Interviewer: The target is a gamma-glutamylcyclotransferase family protein: MGELVFVYGTLMREQGNHRRFFQGNPEVEFVDEGVVEGLGLYKVAAGYPGAVREKGAFTRGEVFRVSRRVLRSLDLLEDEGDLYIRRKTQVRLQSGAMVEAWVYLWNRKPDPKTRVSEHEQPWCSSSPTGKRIL

The starting binder is a nanobody, numbered sequentially along its chain: QVQLQESGGGLVQPGGSLRLSCAASGSTSRILIMGWYRQAPGKQREQVATILIYGGGRYADSVKGRFTISRDNAKNTVYLQMNSLKPEDTAVYYCNAFRLLRGGRHEDSWGQGTQVTVSS

In silico complex, binder last:
Amino acid sequence: MGELVFVYGTLMREQGNHRRFFQGNPEVEFVDEGVVEGLGLYKVAAGYPGAVREKGAFTRGEVFRVSRRVLRSLDLLEDEGDLYIRRKTQVRLQSGAMVEAWVYLWNRKPDPKTRVSEHEQPWCSSSPTGKRIL
Amino acid sequence: QVQLQESGGGLVQPGGSLRLSCAASGSTSRILIMGWYRQAPGKQREQVATILIYGGGRYADSVKGRFTISRDNAKNTVYLQMNSLKPEDTAVYYCNAFRLLRGGRHEDSWGQGTQVTVSS
């Protein structure tokens, strides 16, 4: 049994928090890449993004199946209830299927200047210098 | 901030077992990951096993099936049960705690290490 989570930032494969929290974890399974319509993506801090509801936008990411224990750990990582709010949303998988998954929505007003355009997605933590984001 | 105290190291014959413990004290309320790394003489430190505050353990390929990591959140303590020990497991074992700070920053804290020696 598990919960579906749509991630669009540092928990995606090849990103720093994926290596720390997901990679090699038997309670975590990659499902597919996916897109959530109606979410705009923003660089809300150095090293991580946030998504907010935004008509006409979409956010690309990945869906994982995680145990309820791992979901609880993700709530702590994302400071759920303060920095992010966890909500159910519909995700269109690369396979074409629609699934319901949890998503962490940024719980602040983003700076419009930090918007990540749809053609620049999925988000990547790399900087011009190539320094790793911790 | 976070102090880590390892125990349980020692000398053991090949095929033997040891159980490492690491107790965290200080500012422990946002420790999301605890785990064990090891460093043999002349080699780089490598990850052995890590465990989430809620969730299962993750292991290096070289120790899968032989080592088991567990965590007692009430005691802020992580354990590493090491079975079927081999000479190549000889190393100093370091406890690590990953703590989330404000603003998405994080802090890695390290113990002083405990020696594990598997003598043939």

Designer: However plausible, these structures and binding effects are all computed, not measured.

Interviewer: Would the Y54E variant bind less well than the starting design, our initial template?

Designer: Yes, it is predicted to. In the binder's CDR2, Tyr54 lies against target Arg69, Arg72, Ser73 and Leu76, hydrogen bonding to Arg72 and, through backbone, Ser73. Glutamate forms a salt bridge with Arg72 but loses Leu76 and the Ser73 bond. Binder Ile53 and Gly56 also lose contacts, so the charge pair apparently cannot replace the ring's packing.

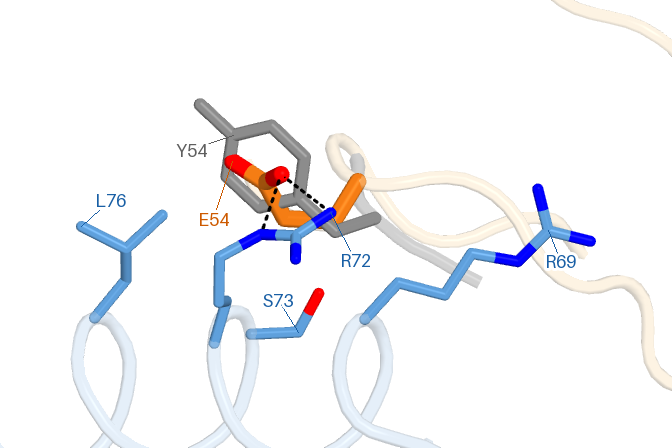
Y54E is shown beside target Arg69, Arg72, Ser73 and Leu76, with the old side chain gray, the new one orange and target residues blue. Dashes in these pictures mark polar contacts in a single prediction; the description keeps to bonds found in a majority of the models.

Interviewer: Would the nanobody bind better or worse after I33Y with Y54D?

Designer: Far worse, in the prediction. Binder Ile33, in CDR1, normally meets target Arg20 and Phe21, but this variant cannot be placed reliably. Either added bulk at 33 or the lost ring at 54 could be responsible.

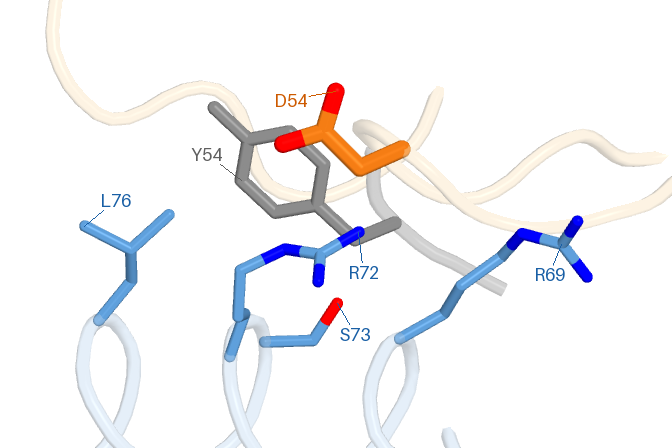
Y54D appears with target Arg69, Arg72, Ser73 and Leu76.

Interviewer: Does the Y54Q variant bind less well than the template?

Designer: Yes, its predicted binding is far weaker, with no dependable arrangement on the target. Glutamine can hydrogen bond, but presumably lacks the broad surface that suits this helix.

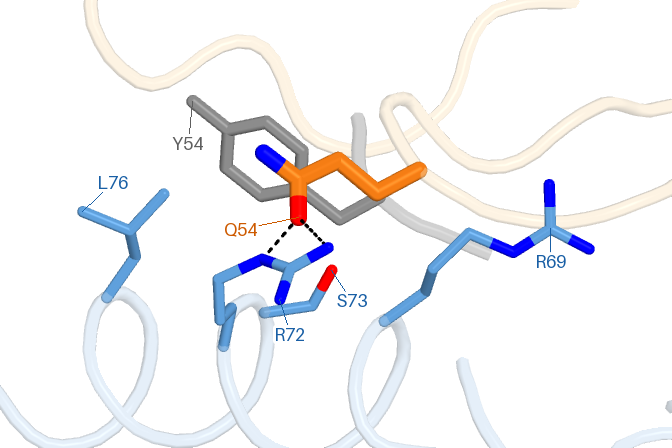
Y54Q is drawn with target Arg69, Arg72, Ser73 and Leu76.

Interviewer: Can you tell me whether I53T damages the interface?

Designer: Yes, predicted binding suffers badly. Binder Ile53 rests against target Leu76, and the smaller, more polar threonine may serve that hydrophobic contact poorly, though its own contacts are uncertain.

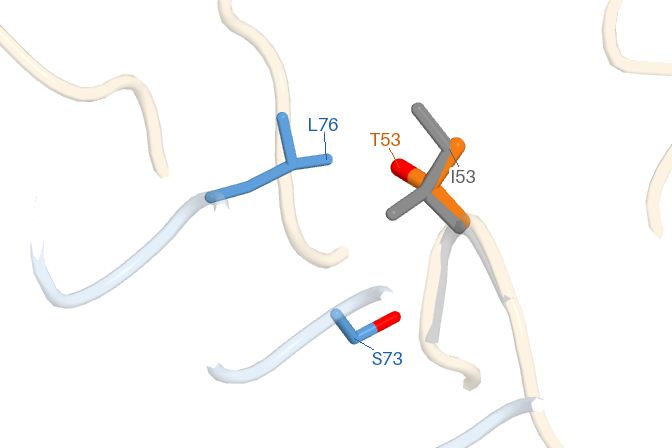
I53T is shown near target Ser73 and Leu76.

Interviewer: Does Y54T reduce binding?

Designer: Yes, computed binding drops sharply, and no convincing complex emerges. A short, branched side chain probably cannot span the helix surface that tyrosine covers.

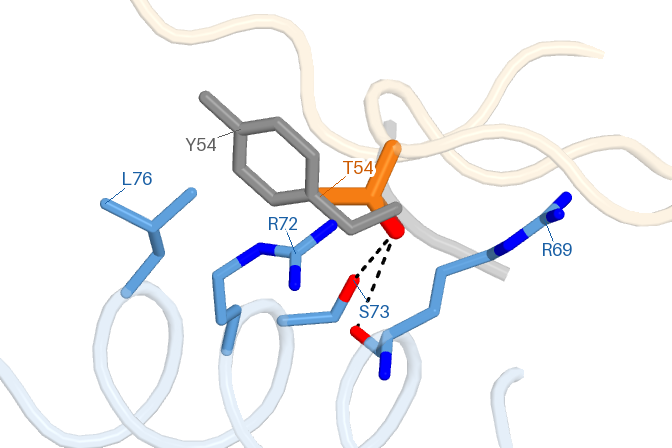
Y54T appears beside target Arg69, Arg72, Ser73 and Leu76.

Interviewer: Would the I33T variant bind less well than the template?

Designer: No, it is expected to bind better, and becomes the template. Threonine keeps target Phe21 but releases Arg20. Binder Leu32 shifts from target Leu76 to Ser73, and binder Ile53 also loosens from Leu76, while binder Arg58 and Leu100 gain target Phe21 and Leu76, respectively. The benefit may come from this resettling.

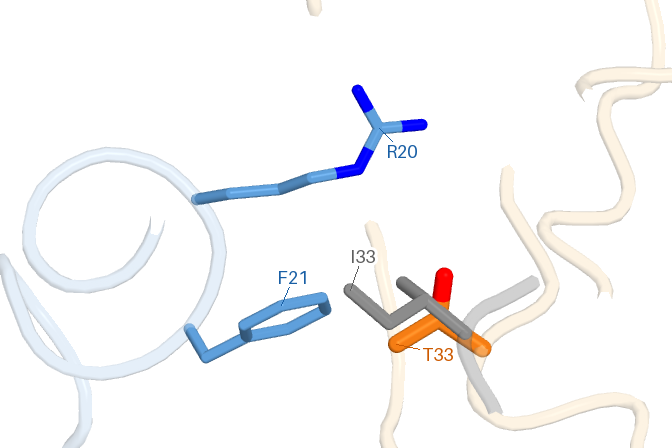
I33T is drawn with target Arg20 and Phe21.

Interviewer: Would binding be better or worse after H106Q?

Designer: Much worse, according to the model. Binder His106, in CDR3, has no steady partner here, and glutamine only grazes target Asn17. The contacts just gained by binder Leu32, Arg58 and Leu100 disappear, suggesting an indirect effect through loop shape.

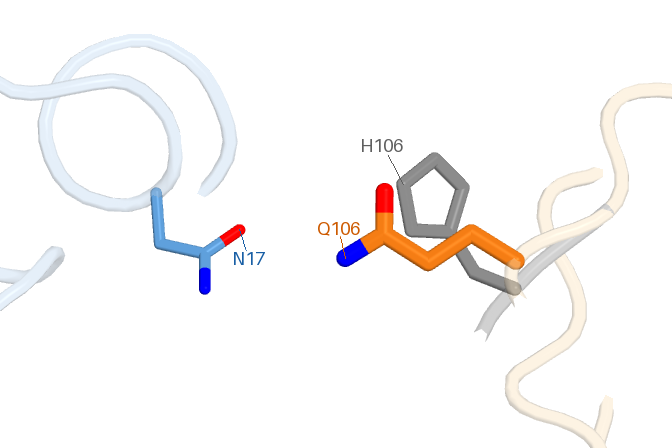
H106Q is shown near target Asn17.

Interviewer: Does the G104Y variant bind less well than the template?

Designer: No, its modelled binding is better, so it is the new template. Binder Gly104, in CDR3, only brushes target Tyr48 and Leu83. Tyrosine settles against both, plus Glu78 and Tyr84, and hydrogen bonds to Glu78. The ring seems to cover a largely hydrophobic patch that glycine leaves unused.

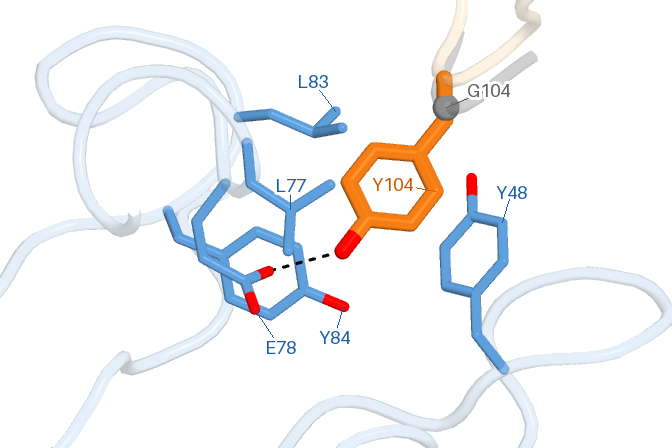
G104Y appears among target Tyr48, Leu77, Glu78, Leu83 and Tyr84.

Interviewer: Can you tell whether H106Q damages the interface on this template?

Designer: Yes, predicted binding again suffers greatly. Glutamine scarcely reaches target Asn17, and the same contacts vanish elsewhere. A new hydrogen bond from binder Arg30 to the backbone of target Leu76 apparently cannot compensate.

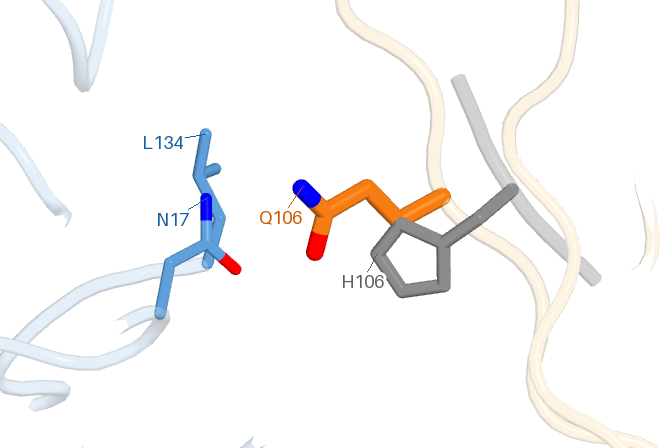
H106Q is drawn with target Asn17 and Leu134.

Interviewer: Does I53T reduce binding in this round?

Designer: Yes, computed binding falls. Binder Ile53 now only skims target Ser73 and Leu76, and threonine retains just the light Ser73 contact. Such faint contacts explain little of the loss.

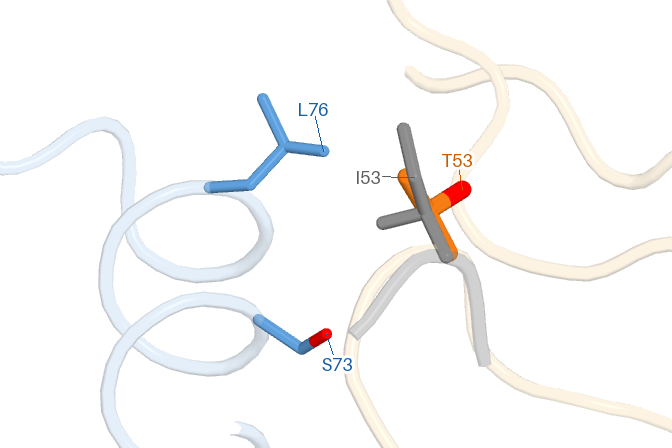
I53T appears beside target Ser73 and Leu76.

Interviewer: Would the F98Y variant bind less well than the template?

Designer: No, it is predicted to bind about as well. Either ring at this CDR3 position lies against target Arg20 and Phe21, and the hydroxyl finds no evident partner. The template keeps Phe98.

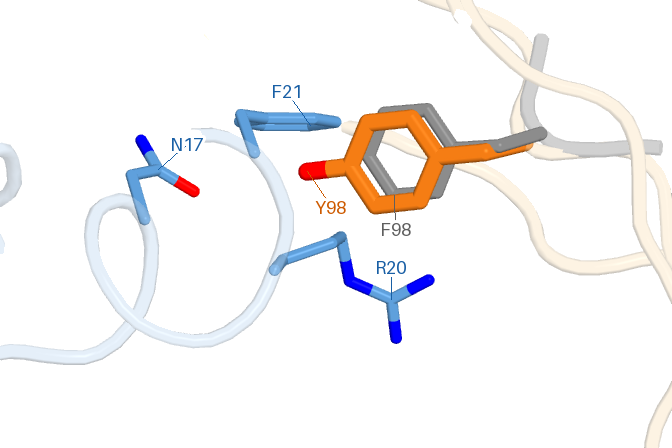
F98Y is shown with target Asn17, Arg20 and Phe21.

Interviewer: Would binding be better or worse after L32N with Y54F?

Designer: Far worse, by prediction, with no trustworthy placement. Binder Leu32, in CDR1, sits among target Phe21, Ser73 and Leu77. Asparagine brings polarity to a mostly greasy spot, while phenylalanine removes the hydroxyl of binder Tyr54. This round cannot separate their effects.

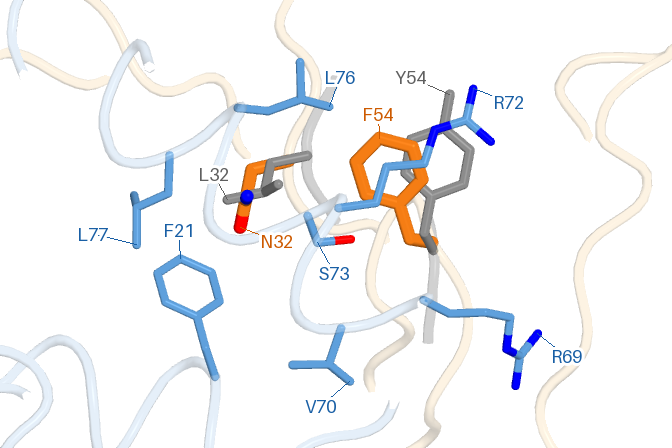
L32N and Y54F are laid onto the earlier design's pose, beside target Phe21, Arg69, Arg72, Ser73, Leu76 and Leu77.

Interviewer: Does the G55D variant bind less well than the template?

Designer: Yes, less well in the model. Binder Gly55 lightly touches target Glu27, Arg69 and Val70. Aspartate gains a hydrogen bond to target Asn25, but repulsion from Glu27 or reduced backbone freedom in CDR2 may outweigh it.

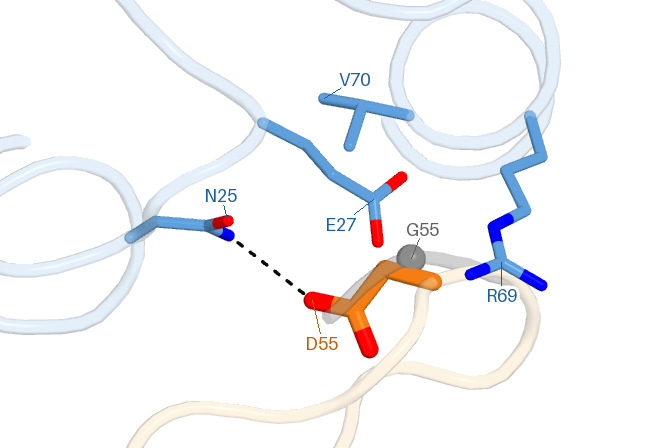
G55D appears with target Asn25, Glu27, Arg69 and Val70.

Interviewer: Can you say whether L32W damages the interface?

Designer: Yes, binding is expected to suffer severely, and the binder's position becomes uncertain. Tryptophan is hydrophobic, but probably too large for leucine's place by target Phe21 and Leu77.

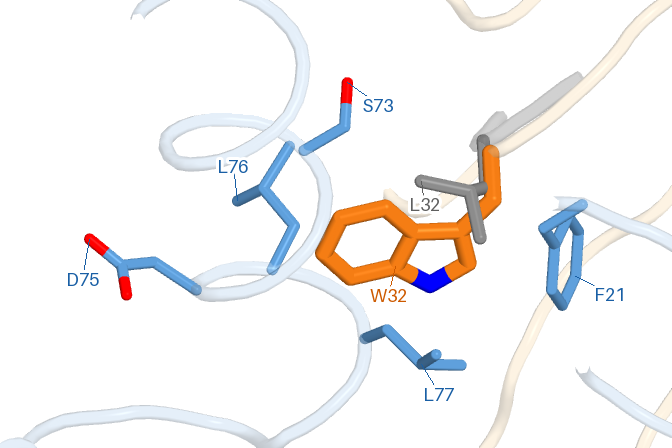
L32W is laid onto the earlier design's pose, near target Phe21, Ser73, Asp75, Leu76 and Leu77.

Interviewer: Does T33I with L100K reduce binding?

Designer: No, predicted binding increases, and both substitutions enter the template. Restored Ile33 regains target Arg20. In CDR3, binder Leu100 contacts target Leu76 and Leu77; lysine gives up Leu76 but stays against Leu77, hydrogen bonds to its backbone and forms a salt bridge with target Asp79. Binder Tyr104 also gains target Ala45 and Trp106 while losing its Glu78 bond. Lysine's greasy stem and charged tip look well suited here, but neither substitution can take sole credit.

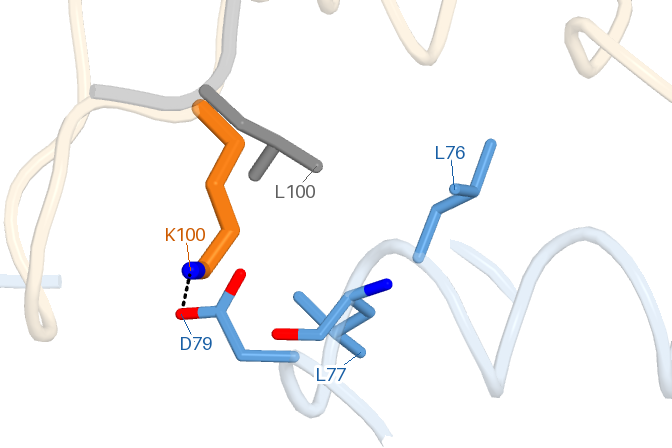
L100K is drawn with target Leu76, Leu77 and Asp79.

Interviewer: Would the R30N variant bind less well than the template?

Designer: No, about as well in the prediction, and the template stays. Binder Arg30, in CDR1, now bonds to the backbone of target Leu76 and pairs with Asp79, whereas asparagine has no lasting contact. Perhaps binder Lys100 makes another positive partner for Asp79 dispensable.

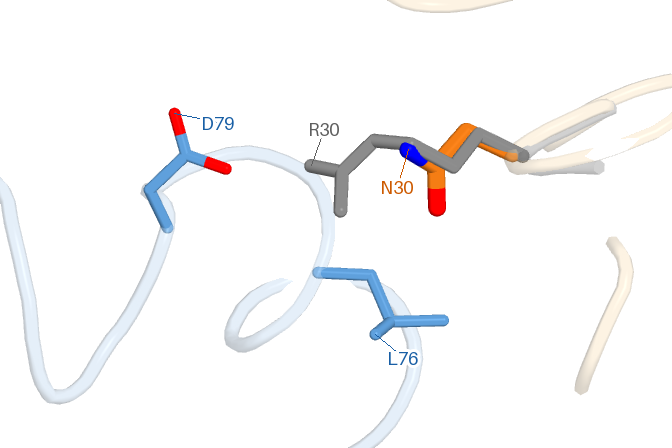
R30N appears near target Leu76 and Asp79.

Interviewer: Would binding be better or worse after Y104F with H106Y?

Designer: Neither, it is expected to be similar, so the template is unchanged. Phenylalanine stays in the same patch but lacks the hydrogen bond that binder Tyr104 now makes to target Tyr48. Binder His106 now bonds to target Arg20; tyrosine instead leans on target Tyr48 and Leu77, while binder Asp108 pairs with Arg20. Gains and losses may cancel.

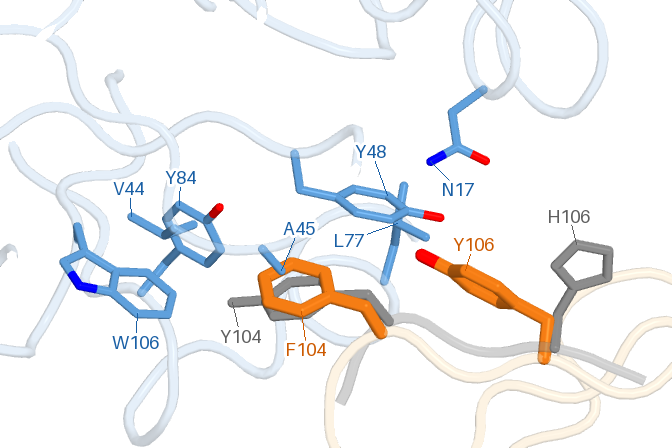
Y104F and H106Y are shown among target Asn17, Val44, Ala45, Tyr48, Leu77, Tyr84 and Trp106.

Interviewer: Does the G55R variant bind less well than the template?

Designer: Yes, far less well in the model, which finds no reliable fit. Arginine might clash or repel target Arg69. Since both charges fare poorly here, glycine's smallness or flexibility seems the likelier requirement.

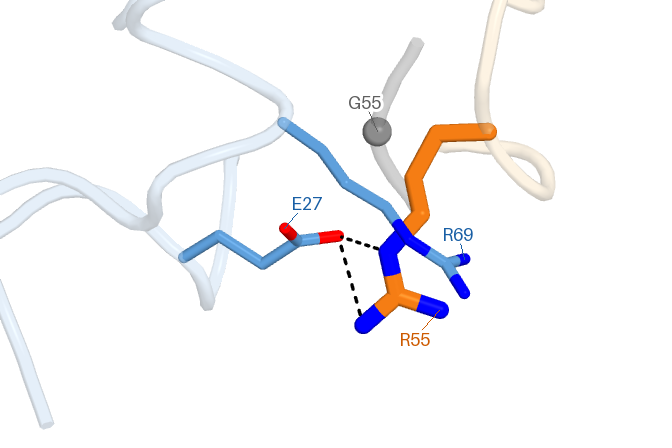
G55R is drawn beside target Glu27 and Arg69.

Interviewer: Which design is best overall?

Designer: The template carrying L100K and G104Y, with position 33 back to isoleucine. It has a confidently modelled interface and is predicted to bind far better than the start: QVQLQESGGGLVQPGGSLRLSCAASGSTSRILIMGWYRQAPGKQREQVATILIYGGGRYADSVKGRFTISRDNAKNTVYLQMNSLKPEDTAVYYCNAFRKLRGYRHEDSWGQGTQVTVSS

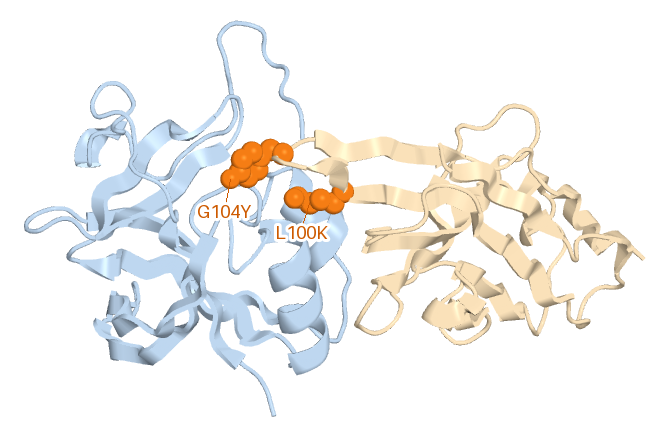
The whole final complex shows the target in pale blue and the binder in pale orange, with side chains that differ from the start as orange spheres.

Interviewer: What does this target want from a binder?

Designer: The predictions favor hydrophobic cover for target Phe21, Leu76 and Leu77, supplied by binder Leu32, Ile33, Leu52, Ile53 and Phe98, with binder Tyr54 along the helix bearing target Arg72. They also favor an aromatic ring at binder position 104 against target Tyr48 and, at least alongside Ile33, a lysine at 100 reaching target Asp79.

On the binder, position 33 accepts isoleucine or threonine, 98 phenylalanine or tyrosine, and 30 arginine or asparagine. The predictions argue against smaller polar replacements at 53 and 54, charged side chains in place of Gly55, tryptophan at 32 and glutamine at 106, a position that matters even when it has no steady contact.